# A nanobody against an ArsR-type helix-turn-helix protein

The target was an HTH arsR-type domain-containing protein from Halobacteriales, possibly one domain of a longer chain.

Target sequence: MVRDLADDAPELQDVLDALDDPACRRIIMELRDPMTARELADATDIPLSTLYRKLDMLSEASLVDERTEIREDGHHTSRYRITVESVNISLTDDREFDVSIDRPPETTDERLERLWTEVRKET

Starting nanobody (VHH): QVQLAESGGGLVQPGGSLRLSCSASGGFDDFFRSGWYRQAPGKQRELVASIRGFSYIRTNYADSVKGRFTISRDNVEKRVYLEMNNLKPEDTAVYYCNAKRLATHYWGQGTQVTVSS

Predicted starting complex, target first:
Amino acid sequence: MVRDLADDAPELQDVLDALDDPACRRIIMELRDPMTARELADATDIPLSTLYRKLDMLSEASLVDERTEIREDGHHTSRYRITVESVNISLTDDREFDVSIDRPPETTDERLERLWTEVRKET
Amino acid sequence: QVQLAESGGGLVQPGGSLRLSCSASGGFDDFFRSGWYRQAPGKQRELVASIRGFSYIRTNYADSVKGRFTISRDNVEKRVYLEMNNLKPEDTAVYYCNAKRLATHYWGQGTQVTVSS
């Protein structure tokens, strides 16, 4: 099991690096719905190789996540979605900066899909 | 398809040095985070060192290797290195290069490092 490269809460510097980057902010603003890398490149006019670097920054900051599908013919399809509604930066009693990220509320479509999935599991 | 290749492992006496190298298709300057892990027989794979960032580079080290090991990236050679100094028998393990693209981790096949008299 790989521990230190997974899934910890983002570090403040990772969040600051991503939000300071104009291309990262543009990607965030374009992600109203899940999009592929090619769709994002077209919408932002960012070259695909640069886009992947920005998506890495956003993912490390916990502002975007990826869903990857592997099809039977071996092709991979990935879609990226926003995982941030707000970013909170505070100064603790110990005079250290803390960062937290609030996720977007579940949409009606996501709620319905989850409920239908639960019904299918029970049948 | 991303492929990682390690080199530089071998047999060395205690107190000796080795430099591990890792290359990737597309080079490591395209990955926000990469690092070195190791796995000794009968133990879980553990992080040894990591390097992350594009503009503001940050490194992390396992406590057991702090001050003895150094991770670096070379943008000209497009490689990630692990310089290992003052090697000890407990450093004996298979060392793996790792790079992360979004949620996907890529691993090399590993290179054996053996520290023995």

The site on the target was largely acidic. It included the helical residues Q13, D14, D17, Y52, R53, L55, D56, M57, S59 and E60, the strand residues E66 and Y80, and E11 in a loop. Numbering runs sequentially along each chain and follows no antibody scheme.

All structures were computed, and each effect came from comparing modelled interfaces, with nothing measured. Each variant was built on the best design so far, and its swaps were kept only if it came out ahead.

## CDR2 and CDR3

R52Y/L102Y was predicted to be strongly unfavorable for binding the target. The binder's R52, in CDR2, had formed salt bridges with target D14 and E60. Its L102, in CDR3, had rested against target L55 and Y80, with a backbone hydrogen bond to D56. The variant could not be placed reliably. Removing a positive charge from between acidic residues may have hurt, but the swaps could not be separated.

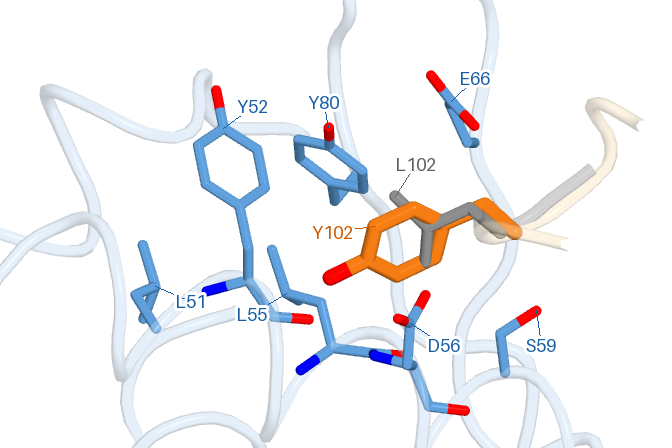
L102Y, laid onto the earlier design's pose, near target Y52, L55, D56, E66 and Y80, with the old side chain gray, the new one orange and target residues blue. Here and below, any dashes link polar atoms that lie close in one sampled model; the description keeps to bonds found in a majority of the models.

The binder bearing N98P was predicted to engage the target far less tightly than the best design so far. N98, at the base of CDR3, had made no lasting contact with the target, so contacts did not explain why the pose became uncertain. Proline restricts the backbone and lacks an amide hydrogen, which may have disturbed the loop's footing.

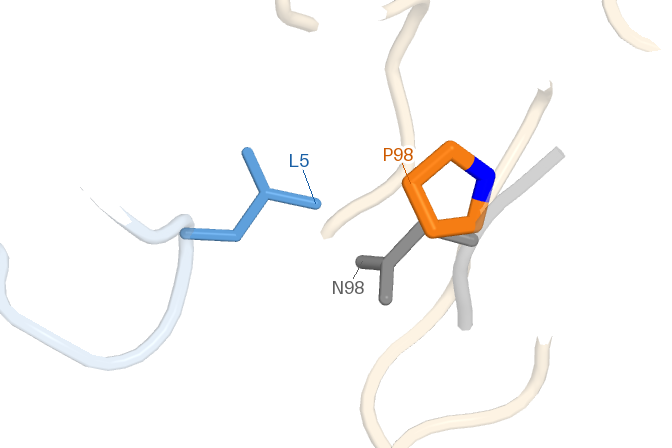
N98P, shown with target L5.

## CDR1 and its neighboring loops

Per the model, F31L probably lowered affinity by a large margin. The binder's F31 had only grazed target D56, yet with leucine no dependable pose emerged. So slight a contact hardly explained the loss, and the ring may instead have supported the shape of CDR1.

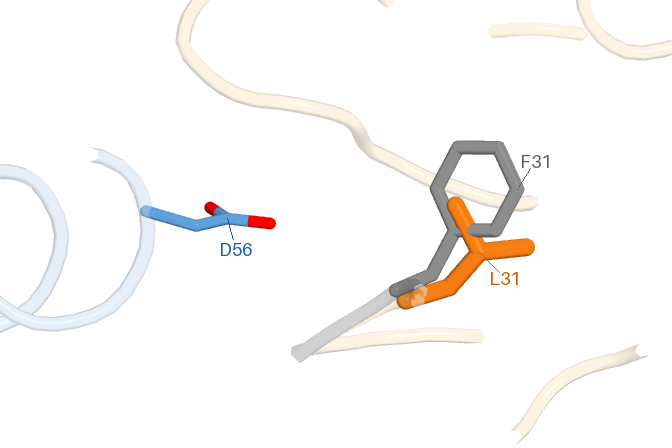
F31L beside target D56.

If tested, F32I/R58K/R101L would be expected to finish far behind the best design so far. The binder's F32 had lain against target D14, D56, M57 and E60. R58, in CDR2, had touched target Q13 and paired with D14 and D17, while R101, in CDR3, had paired with D56. The model found no convincing placement. A ring was removed, one arginine shortened and another replaced by a neutral residue, and any of these could have mattered.

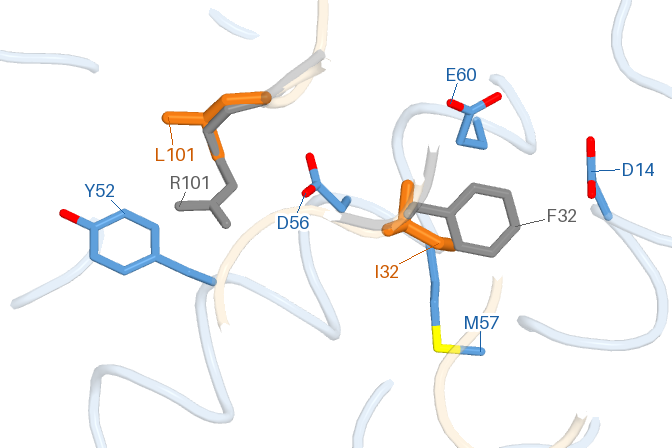
F32I and R101L among target D14, Y52, D56, M57 and E60.

For F32Y, the predicted effect on target binding was favorable. The ring stayed against target D14, M57 and E60, gave up its contact with D56, and gained hydrogen bonds to D14 and D17. The binder's R33 also settled against target E60, while framework W107 left target V2. Tyrosine probably suited this spot because it kept the flat ring and offered a hydroxyl to nearby carboxylates. F32Y was carried forward.

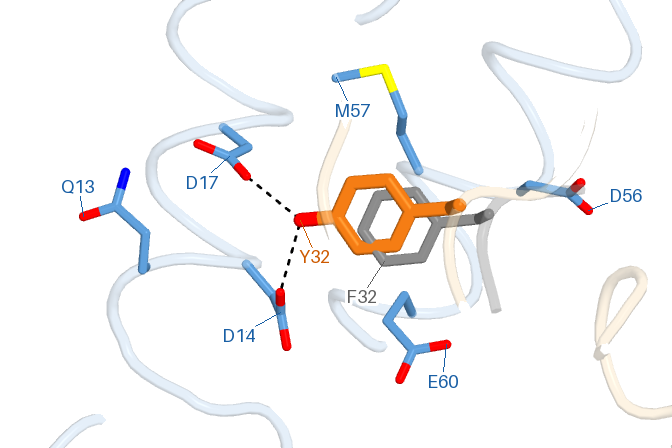
F32Y with target D14, D17, D56, M57 and E60.

With F31S/F54L, the modelled binder held the target much less tightly than the best design so far. Serine at binder position 31 brushed target D56, as phenylalanine had. In CDR2, F54 had covered target R53 and M57, but leucine reached only M57. The salt bridge from binder R101 to target D56 also disappeared. An aromatic face can lie along an arginine side chain, so that loss was a plausible cause, although the ring at 31 went at the same time.

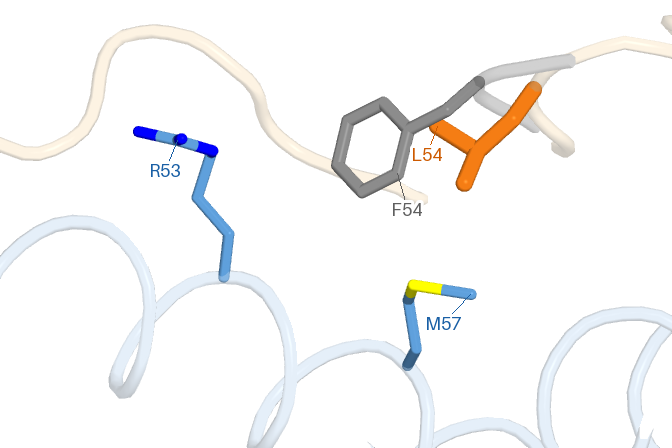
F54L next to target R53 and M57.

R33Y/F54R/R58T probably cut affinity sharply, according to the model. The binder's R33 had been paired with target E60 and its R58 with D14 and D17, while F54 had rested on R53 and M57. No trustworthy pose remained. The variant withdrew positive charge from acidic partners and introduced it near a target arginine, both plausible penalties.

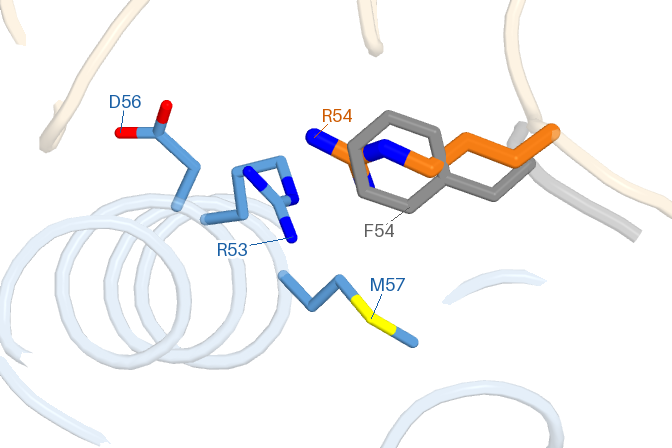
F54R with target R53, D56 and M57.

In a test, Y32F/L102G would be expected to fall well short of the best design so far. Returning to phenylalanine removed the hydrogen bonds to target D14 and D17. Glycine kept the backbone hydrogen bond to target D56 but lost leucine's contacts with L55, E66 and Y80, and binder R101 no longer paired with D56. Phenylalanine at 32 had already ranked below tyrosine, and the missing side chain at 102 probably deepened the loss.

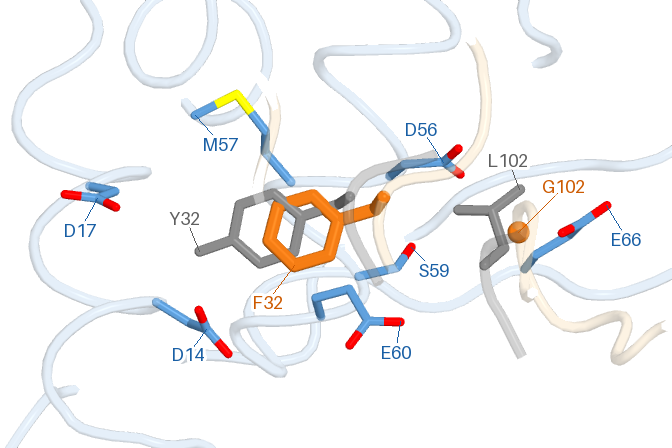
Y32F and L102G with target D14, D17, D56, M57, E60 and E66.

D29E/Y32P was computed to be highly unfavorable for binding. The binder's D29 had just reached target R53, whereas glutamate held no steady contact. Proline touched target D56 and E60 but made none of tyrosine's hydrogen bonds. The pose shifted: binder F54 moved off target R53 toward D56 and E60, R58 traded D17 for E11, and R101 lost its salt bridge to D56. Proline may have reshaped CDR1, though its effect was not isolated.

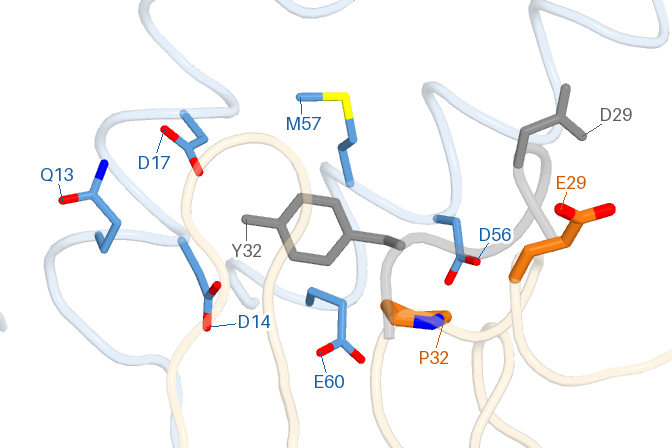
Y32P and D29E, with target Q13, D14, D17, D56, M57 and E60.

The binder carrying Y32L was predicted to grip the target far more weakly than the best design so far. Leucine contacted target D56, M57 and E60, but could not hydrogen-bond to D14 or D17. Binder R58 gained a salt bridge to target E11, while R101 lost its own to D56. This single swap suggested that nonpolar bulk could not stand in for a ring with a hydroxyl.

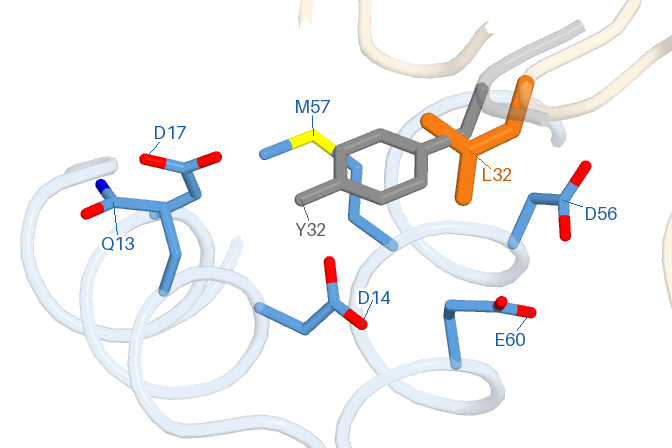
Y32L among target D14, D17, D56, M57 and E60.

## Binder positions 54 and 102

By the model's estimate, F54R alone greatly reduced affinity. Phenylalanine had lain across target R53 and M57, and with arginine the binder had no reliable placement. Losing the ring and bringing a positive charge near target R53 were likely reasons. This swap could by itself have accounted for the earlier result with R33Y/F54R/R58T.

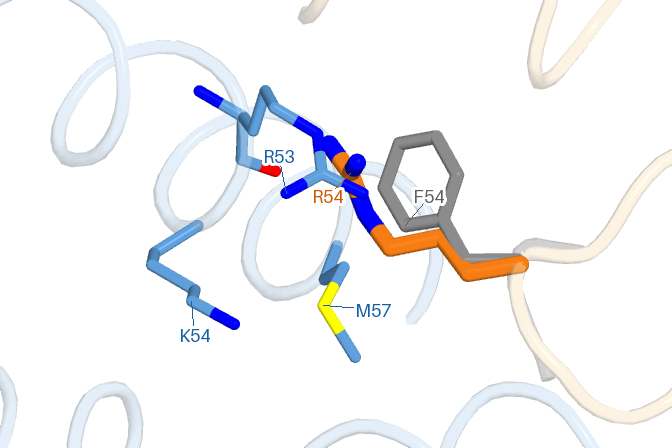
F54R, laid onto the earlier design's pose, near target R53, K54 and M57.

Were L102W tested, it would be expected to trail the best design so far by a wide margin. Tryptophan kept the contacts with target L55 and Y80 and the backbone hydrogen bond to D56. It lost E66 and spread onto S59, V64 and D65. The broader reach did not help, perhaps because the large, rigid ring fitted poorly where leucine had sat.

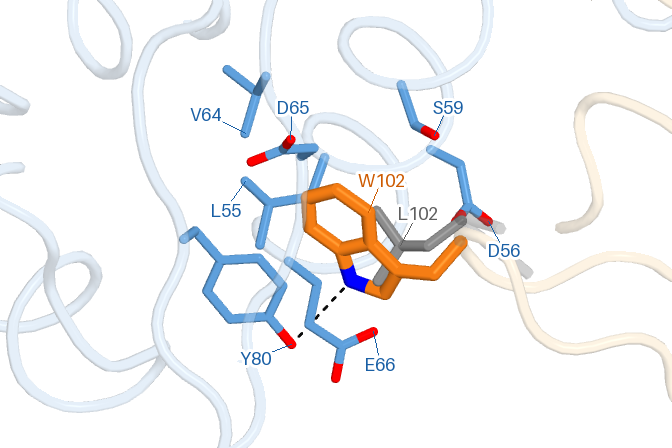
L102W with target L55, D56, S59, V64, D65, E66 and Y80.

The prediction for F54Y/L102I against the target was favorable. Tyrosine covered target R53 and M57 as phenylalanine had. Isoleucine retained leucine's contacts and added close contact with target Y52 and D56. The binder's R52 now also pressed against target D14 and E60, although R33 eased away from E60. Isoleucine's branching near the backbone may have filled the patch better, but neither swap was tried alone. Both were carried forward.

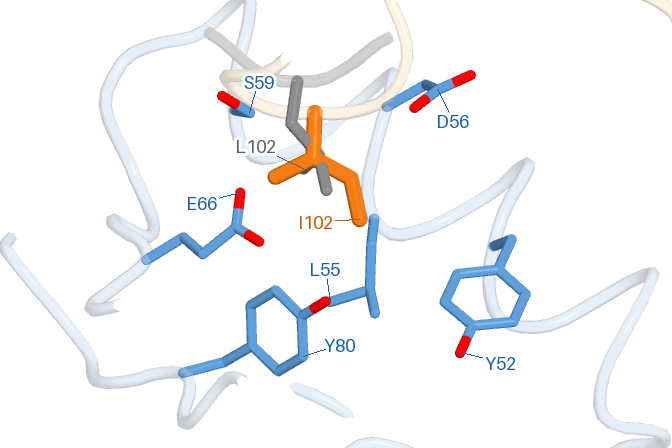
L102I with target Y52, L55, D56, E66 and Y80.

## The target's D14 and D17 patch

The R58Y/A103S/H105M binder was predicted to engage the target less tightly than the best design so far. Tyrosine at 58 stayed against target Q13 but lost arginine's salt bridges to D14 and D17. In CDR3, serine added a side-chain hydrogen bond to target E66 beside the existing backbone one. Methionine skimmed target D4 and L5, where histidine had made no steady contact. Binder Y32 also lost its bond to target D17, R52 its salt bridge to E11, and Y56 its contact with Q13. The weakened polar network probably outweighed the additions.

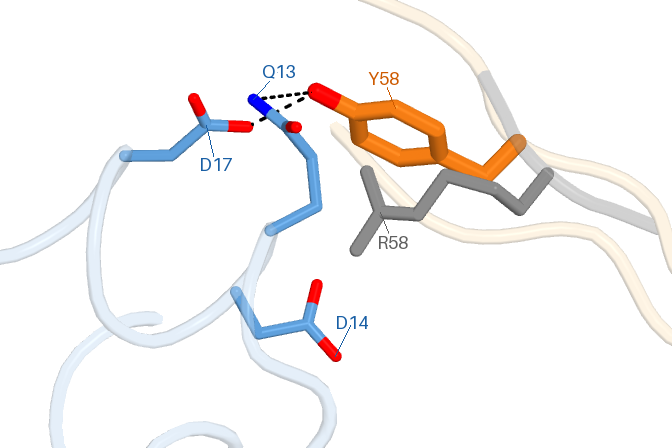
R58Y beside target Q13, D14 and D17.

The model indicated that F31Y/R58Y probably lowered affinity. Tyrosine at binder position 31 still only grazed target D56. Y58 hydrogen-bonded to target Q13 and D17, and binder Y54 gained a bond to the backbone of target R53. However, the salt bridges from position 58 were gone, and binder Y32, R52 and Y56 lost the same contacts as before. Neutral hydrogen bonds seemed a poor substitute for charge at this acidic patch.

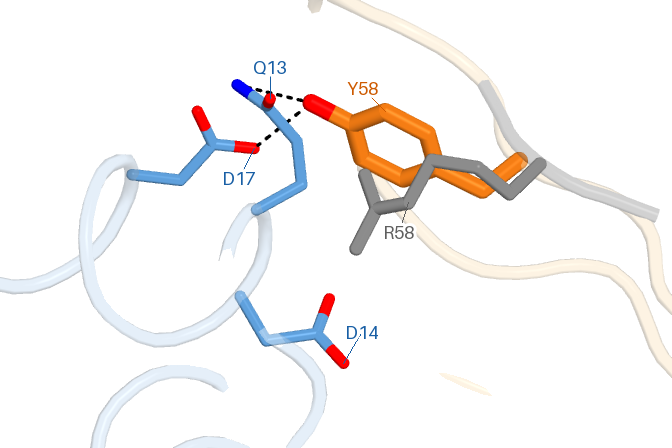
R58Y with target Q13, D14 and D17.

If tested, F31Y/R58Y/A103S would be expected to come out behind the best design so far. Y31 again brushed target D56, S103 added its bond to target E66, and the backbone of binder D29 bonded to target R53. Y58 touched target Q13 and hydrogen-bonded to D17 in place of the salt bridges, while binder Y32 lost D17 and R52 lost E11. R58Y was common to these three variants, making it the likeliest cause.

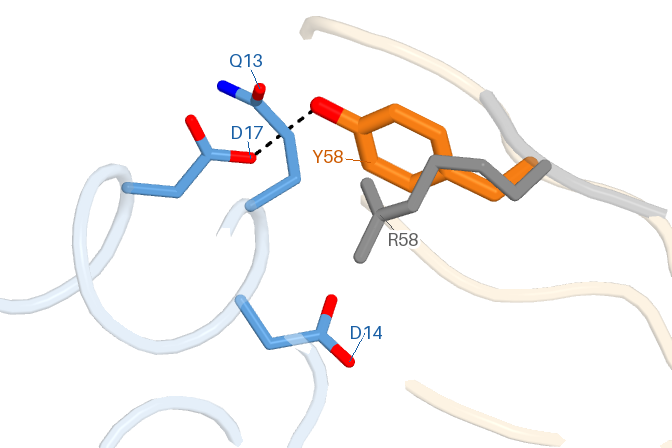
R58Y and the target residues Q13, D14 and D17.

## CDR1 and the CDR3 tip

F28I/F31Y/A103S was predicted to be favorable for target binding. Neither residue at binder position 28 made steady contact, and Y31 remained at the fringe of target D56. S103 bonded to target E66 through both backbone and side chain. Binder D29 gained a backbone bond to target R53, and R33 drew closer to E60 as R52 eased away. The serine hydroxyl offered the most direct explanation, but no swap was isolated. The contrast with the previous variant supported keeping R58, although F28I also differed. All three swaps were carried forward.

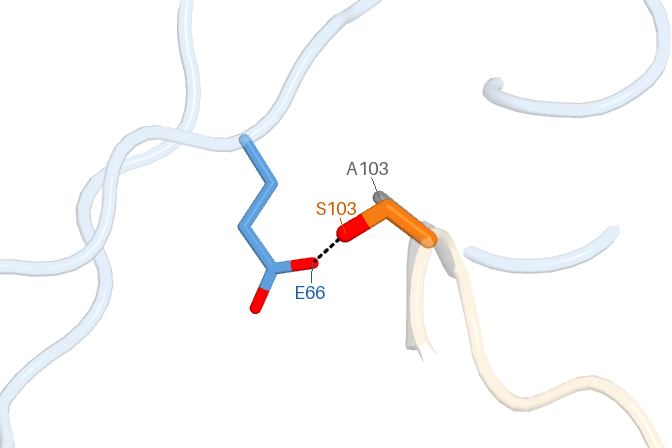
A103S beside target E66.

With I102Y, the binder was modelled as engaging the target far less tightly than the best design so far. Tyrosine still touched target Y52, L55, E66 and Y80 and kept the backbone hydrogen bond to D56. It lost isoleucine's close fit against D56, and binder D29 lost its bond to target R53. These modest changes only partly explained the drop, but together with L102W they suggested that aromatic rings fitted this position badly.

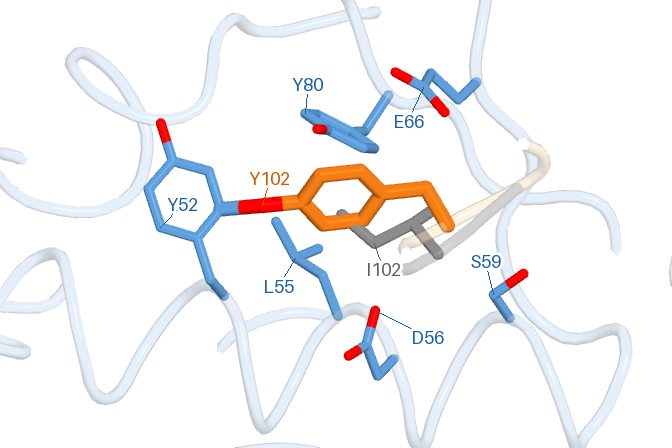
I102Y with target Y52, L55, D56, E66 and Y80.

## The complex as a whole

The best design overall carried F28I/F31Y/F32Y/F54Y/L102I/A103S. It was predicted to bind far better than the starting nanobody, and its interface was modelled with confidence.

Final sequence: QVQLAESGGGLVQPGGSLRLSCSASGGIDDYYRSGWYRQAPGKQRELVASIRGYSYIRTNYADSVKGRFTISRDNVEKRVYLEMNNLKPEDTAVYYCNAKRISTHYWGQGTQVTVSS

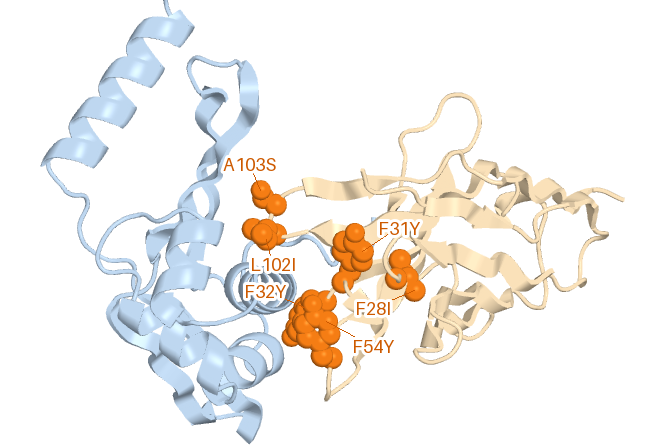
The whole final complex, with the target pale blue, the binder pale orange and the side chains that differ from the start as orange spheres.

## What the target wants from a binder

The predictions favored positive charge facing the target's acidic residues. In the final model, binder R33 and K100 paired with target E60, R52 with E11 and D14, R58 with D14 and D17, and R101 with D56. The evidence was strongest for R58, since the others were changed only once, in combination, or never. Target R53 was met by the opposite charge, binder D30, and by the backbone of D29.

Among these charges, the predictions favored specific shapes. Binder position 32 did best as tyrosine, with its ring on target M57 and E60 and its hydroxyl toward D14 and D17. Position 54 suited an aromatic ring over target R53 and M57. Position 102 suited a branched aliphatic side chain against target L55 and Y80, with isoleucine in the best design. Serine at 103 offered a hydrogen bond to target E66, though its separate benefit was not established.

The predictions argued against aromatic rings or glycine at binder position 102, arginine at 54, tyrosine at 58, and nonaromatic residues at 32. They also cautioned against proline at 98 and against removing the ring at 31, two positions that mattered despite hardly meeting the target.